Side-chain recognition between a nanobody and bacterial 5-hydroxyisourate hydrolase

The target was bacterial 5-hydroxyisourate hydrolase: MSLSTHVLDAVSGRPAAGVAVHLTDGAGTILATGHTDDDGRVRSFGTSLVAGIYRLRFDTGAYFTGRGVVGFYPEVVVAFEVTDADAHYHVPLLLSPYAYSTYRGS

The starting binder was a nanobody (VHH): EVQLVESGGGLVQAGGSLRLSCAASGFTLPVLYTGWYRQAPGKQRVVVASIYGNGILYYPDSVKGRFTISRDNAKNTVYLQMNSLKPEDTAVYYCAKVLEDEDDYFHWGQGTQVTVSS

Here is the predicted structure of the unmutated complex.
């Protein structure tokens, strides 16, 4: 099983670099942390996941504050479920100051 | 291949209006996001209007009330109506789209010049 994310910044029209991302399990235990790279990606969280519910927390408020952009959301949390331990999961995020979008990437 | 073509730019007097068009082709996936961006000389490219797949709109304060984004799904075209134009609106205007696909990229047009004279 592998997990990746990609964060796009709709204000600049560019990837969102340097966004802190935390992966937690259903109980809230932190399993991995990372930052998006210059292409806006965390390509691997360096862990194997069993079937279950997980959350990715994106520190998007800090990201926008660091860029001098006023936004509404202090963070974005996306819950997802691993049902196939051999599958790849991609959880993308399109950021705006007053909106965000995600969908299952494949 | 995704292709975006902007049109409708030109020279206009301050206080005037222009309507930009962004014709799109080469994709079959749902469009998650469309934005109009501008880049003035020596400045970074920044958003001036957004429309999401569900129809939600966004405008920065600098253009709110003057600019309107709209779309015509039958023509696969997105518009930017620009009213009460000011010299500081002078820029190259770009259309960008994000599709619901694994690549997660902004797809850009070539841009159209808007020049607002005083």
């Amino acid at each position: 099983m592998s997990l990746s994310t990609h964060v796009l910044d709709a204000v600049s029209g560019r990837p969102a670099a340097g966004v802190a991302v935390h992966l937690t399990d259903g109980a809230g235990t932190i399993l991995a942390t990372g930052h998006t790279d210059d292409d806006g990606r965390v390509r691997s969280f360096g862990t194997s996941l069993v079937a279950g519910i997980y959350r990715l927390r994106f520190d998007t408020g800090a990201y926008f504050t660091g860029r001098g952009v006023v936004g509404f959301y202090p963070e974005v949390v996306v819950a997802f479920e691993v049902t196939d331990a051999d599958a790849h999961y991609h959880v993308p995020l399109l950021l705006s100051p007053y909106a965000y979008s995600t969908y299952r990437g494949s | 291949e995704v292709q975006l073509v902007e049109s409708g730019g030109g020279l206009v007097q301050a206080g005037g209006s222009l309507r930009l068009s962004c014709a799109a082709s080469g994709f079959t996936l749902p469009v998650l996001y469309t934005g109009w961006y501008r880049q003035a000389p020596g400045k970074q490219r920044v958003v001036v209007a957004s429309i999401y797949g569900n129809g939600i709109l966004y405008y920065p304060d600098s253009v709110k009330g003057r600019f309107t984004i709209s779309r015509d799904n039958a023509k696969n075209t997105v518009y930017l109506q620009m009213n009460s134009l000011k010299p500081e609106d002078t820029a190259v205007y770009y259309c960008a789209k994000v599709l619901e696909d694994e690549d997660d990229y902004f797809h850009w047009g070539q841009g159209t010049q808007v020049t607002v004279s005083s």

The modelled site lay across the target's strands and neighboring loops. Binder Tyr37, Val47 and Phe106 gathered around target residues Leu8 to Arg14. Binder Leu32 and Tyr33 in CDR1 and Tyr52 in CDR2 faced the surface around target Leu94 and Ser96, while CDR3 reached target His6, His90 and Tyr103.

All structures and outcomes described here were computed rather than measured. Numbering runs sequentially along each chain and follows no antibody scheme. Each round was compared with the parent sequence, the best design up to that point.

In round 1, Y33Q + Y52S was predicted to be neutral and was not kept. Binder Tyr33 had rested against target Ala10 and Leu94, which glutamine only grazed. Serine gave up Tyr52's hydrogen bond to target Ser96 and its packing with Ala99. New contacts, including binder Tyr58 with target Pro97, may have compensated.

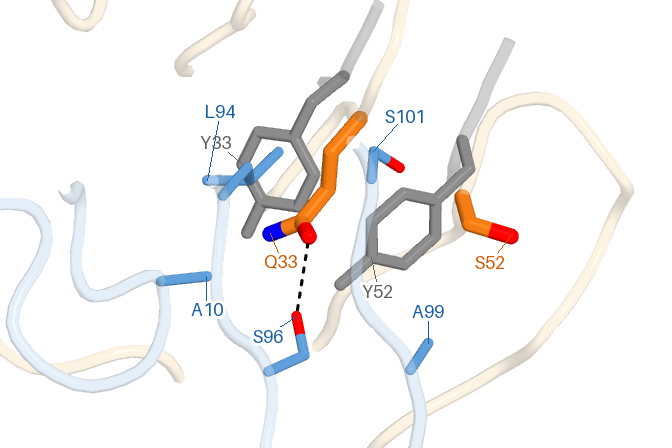
Y33Q + Y52S near target Ala10, Leu94, Ser96 and Ala99, with old side chains gray, new ones orange and target residues blue. Throughout, dashed lines are the polar contacts of just the one model drawn; some don't hold up in repeat predictions, and the text doesn't count them.

Round 2 tried D104N + F106E, which ranked far lower. Binder Asp104 had hydrogen-bonded to target His6 and His90, and Phe106 had lain against target Leu8, Asp9, Ala10, Gly13 and Arg14. The variant could not be placed reliably. Burying a carboxylate in place of a phenyl ring is plausibly costly, but the two swaps were not separated.

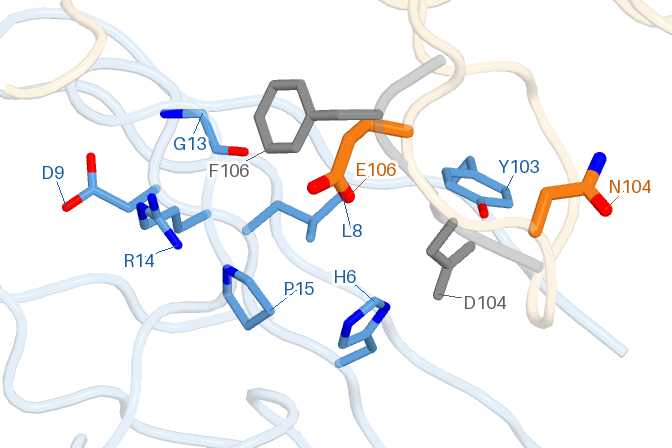
D104N + F106E near target His6, Leu8, Gly13 and Arg14.

Y52R + E100R, in round 3, ranked level with the parent sequence, which stayed. Binder Arg52 retained a hydrogen bond to target Ser96 and added bonds to Ser101 and the Ala99 backbone. Binder Arg100 remained against target Tyr103 and bonded to the backbone of target Arg104. Contacts lost by binder Leu32 and Leu99 perhaps offset these additions.

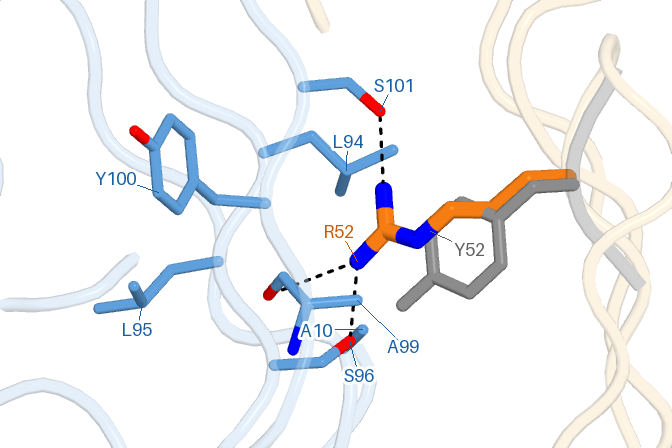
Y52R among target Leu94, Ser96, Ala99, Tyr100 and Ser101.

The round 4 swap, D101M, was predicted to be harmless but was not adopted. Both residues hydrogen-bonded to target Tyr103 through the binder's backbone, which probably explains why the side chain mattered little.

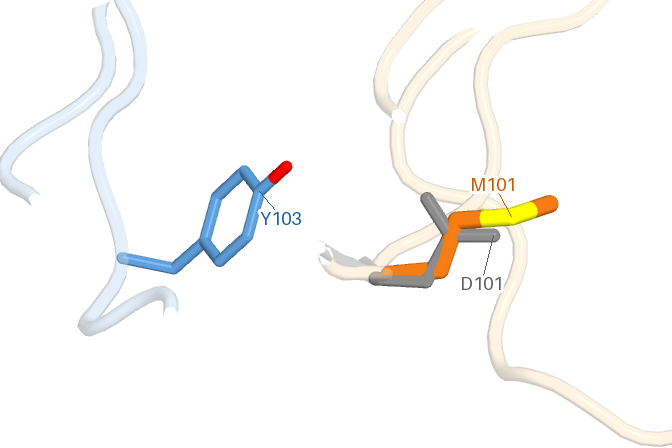
D101M beside target Tyr103.

With F106Y in round 5, predicted affinity was far lower. No dependable binding arrangement emerged, although the swap added only a hydroxyl. This suggested that the ring's seat by target Leu8 and Gly13 had little tolerance for extra size or polarity.

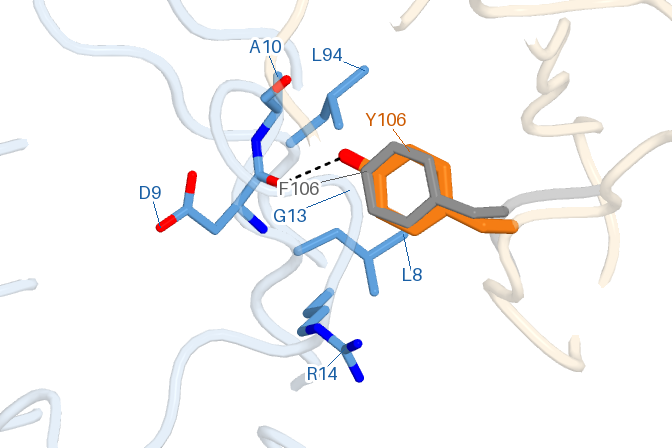
F106Y near target Leu8, Asp9, Ala10, Gly13 and Arg14.

Round 6 combined Y58R + F106M and was inferior by the score. Binder Tyr58 had brushed target Pro97, whereas arginine leaned on target Tyr98. Of the phenylalanine's target partners, methionine retained only Gly13. A flexible chain seemed a poor substitute for a flat ring, though the arginine may have shared the blame.

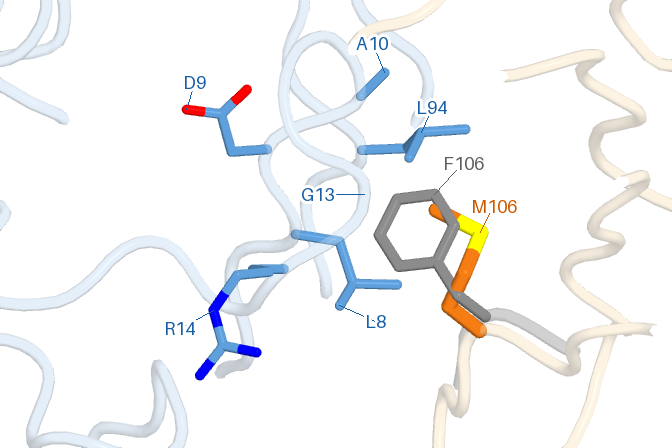
F106M near target Leu8, Ala10, Gly13 and Arg14.

In round 7, Y52F + Y105N ranked higher and became the parent sequence. Binder Phe52 traded the hydrogen bond to target Ser96 for packing against it, and stayed on Ala99. Binder position 105 was peripheral with either residue, while Asp104 gained contact with target Pro92. The hydroxyl's bond may not have repaid the cost of shedding water, but neither swap could be credited alone.

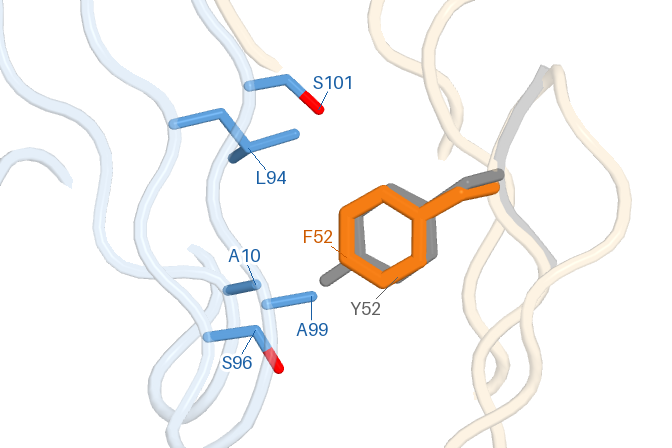
Y52F near target Leu94, Ser96 and Ala99.

L32G was predicted to be neutral in round 8 and was set aside. Glycine lost the leucine's contact with target Tyr103, while binder Asp104 came to rest against that ring, possibly making up the difference.

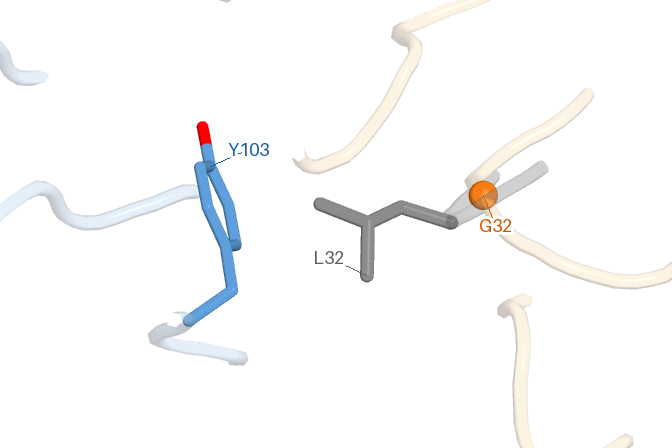
L32G beside target Tyr103.

Round 9 introduced D101I + N105R, leaving the ranking about the same and the parent sequence in place. The backbone bond from binder position 101 to target Tyr103 disappeared, and Arg105 only skimmed target Leu8, much as asparagine had. Neither position appeared to carry much of the interface.

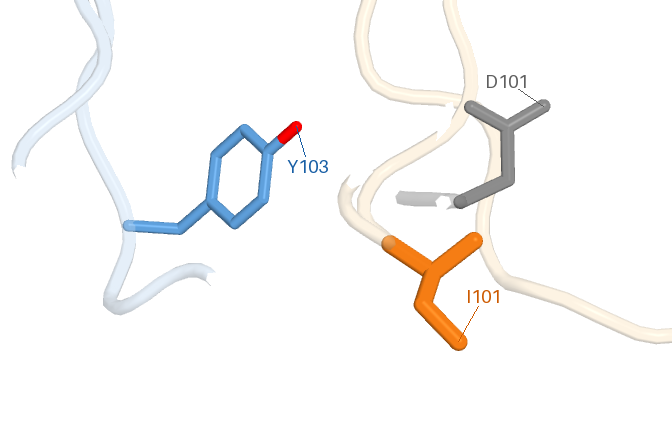
D101I beside target Tyr103.

The round 10 pair, L32P + F106Y, was predicted to be strongly deleterious. Binder Pro32 kept contact with target Tyr103 and added Leu94. Binder Tyr106 hydrogen-bonded to the target's Asp9 backbone but no longer packed against Asp9 or Ala10. Given round 5, the tyrosine was the likelier cause.

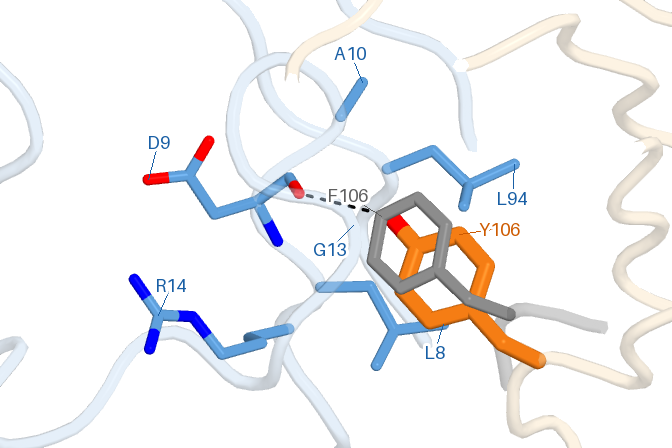
F106Y beside target Leu8, Asp9, Ala10 and Arg14.

In round 11, F106D ranked far lower. The model gave no trustworthy placement from which to read new contacts. A short, charged side chain presumably could not cover the surface around target Leu8 as phenylalanine had, and it may have been repelled by target Asp9.

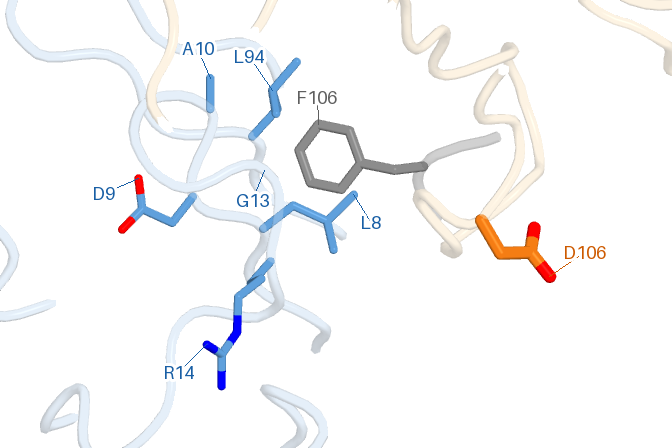
F106D, laid onto the earlier design's pose, near target Leu8, Asp9 and Arg14.

N105K, in round 12, was predicted to be harmless and was not carried forward. Like asparagine, lysine scarcely reached target Leu8. Elsewhere the changes were mixed: binder Glu102 gained a hydrogen bond to target Ser106, for example, while binder Asp104 lost a salt bridge to target Arg41.

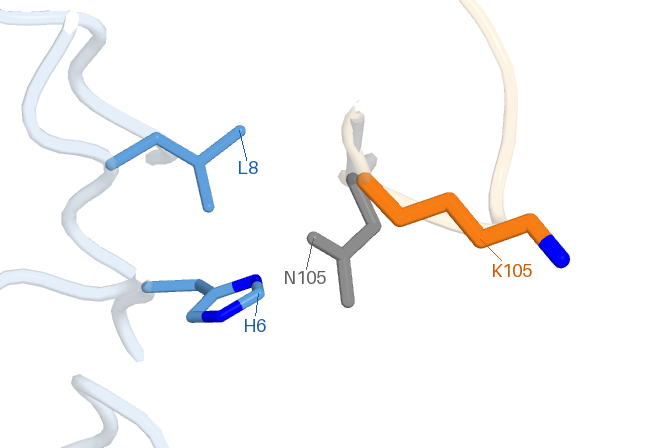
N105K near target His6 and Leu8.

Round 13 tested Y33L, which was predicted to be beneficial and joined the parent sequence. Leucine met target Ala10 and Leu94 just as tyrosine had, so its own contacts did not explain the gain. The smaller nonpolar residue may have let the surfaces settle closer, since binder Phe52 now reached target Tyr100, and both binder Gln44 and the Arg45 backbone made new contacts with target Arg14.

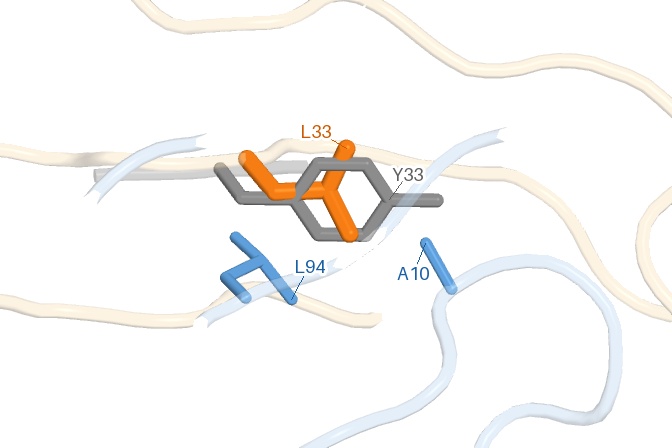
Y33L beside target Ala10 and Leu94.

Predicted affinity was lower with D104R in round 14. Binder Asp104 had hydrogen-bonded to target His6 and His90 and paired with Arg41. Arginine exchanged those bonds for packing against target His90, Pro92 and Tyr103 and a hydrogen bond to Tyr103. Framework contacts with target Arg14 also vanished. A long cation near target Arg41 was probably a poor fit.

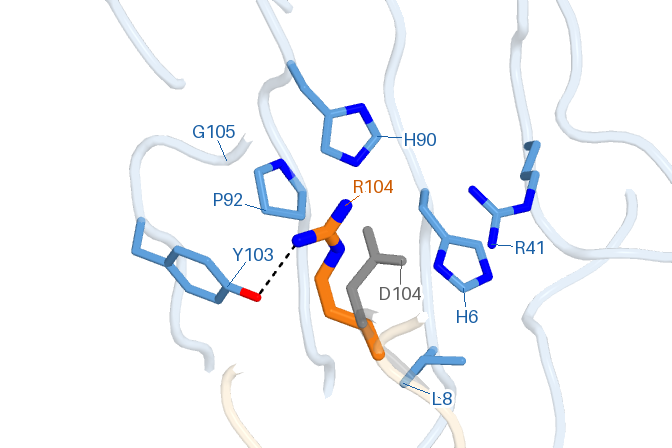
D104R among target His6, Arg41, His90, Pro92 and Tyr103.

In round 15, F52Y + Y58V was inferior by the score. Binder Phe52 had touched target Leu94, Ser96, Ala99, Tyr100 and Ser101, whereas tyrosine engaged only Ser96, restoring the hydrogen bond. Valine lost Tyr58's contact with target Pro97. The result was consistent with a preference for phenylalanine at position 52, but again a second swap clouded the comparison.

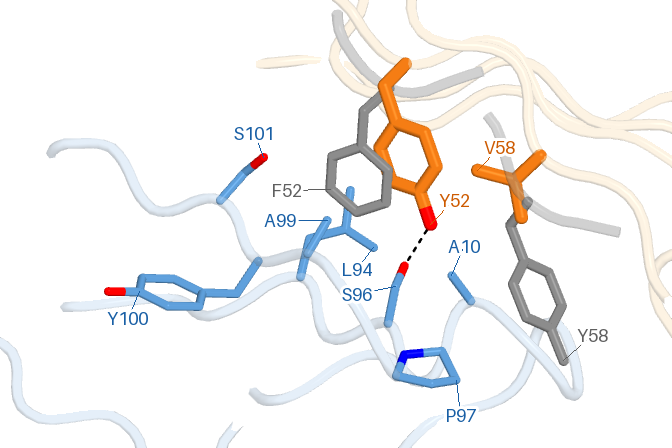
F52Y + Y58V near target Leu94, Ser96, Pro97 and Ala99.

Round 16 tried D104P, which ranked far higher and was kept. Proline preserved the backbone hydrogen bond to target His6 and laid its ring against target Leu8, Pro92 and Tyr103. The neighboring binder Asp103 took over polar bonding to target His6 and Arg41, and binder Glu102 gained a backbone bond to target Ser106. The loop thus seemed to add nonpolar packing without sacrificing its charge pair, and proline may also have stiffened it.

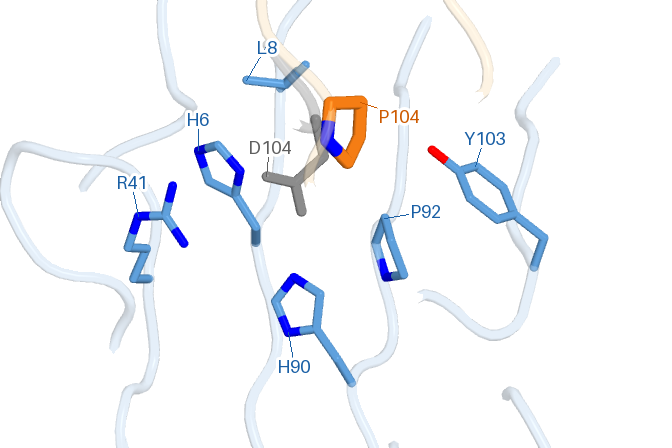
D104P among target His6, Leu8, Arg41, Pro92 and Tyr103.

The best design carried Y33L + Y52F + D104P + Y105N and ranked far higher than the start, with a confidently predicted interface: EVQLVESGGGLVQAGGSLRLSCAASGFTLPVLLTGWYRQAPGKQRVVVASIFGNGILYYPDSVKGRFTISRDNAKNTVYLQMNSLKPEDTAVYYCAKVLEDEDPNFHWGQGTQVTVSS

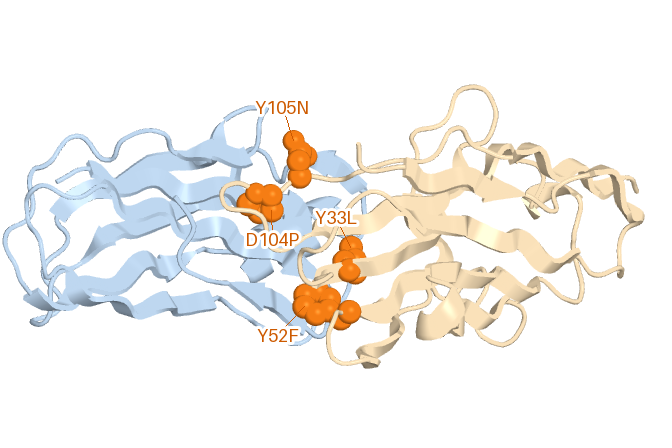
The whole final complex, with the target pale blue, the binder pale orange and the side chains that differ from the start as orange spheres.

Against this target, the predictions favored phenylalanine at binder position 106, lying across the target's Leu8 to Arg14 segment. Every variant with tyrosine, methionine or an acid there ranked lower. They favored proline at binder position 104 over aspartate and especially arginine, with an adjacent acid to meet target His6, His90 and Arg41. Near target Ala10, Leu94 and Ser96 they preferred leucine at binder position 33 and, less certainly, phenylalanine at 52. Binder Tyr37 and Val47 held the target's backbone at Ala10 and Val11 but were never varied, while positions 32, 100, 101 and 105 appeared tolerant. Overall, the models favored well-fitted nonpolar side chains and argued against trading their packing for an extra hydrogen bond.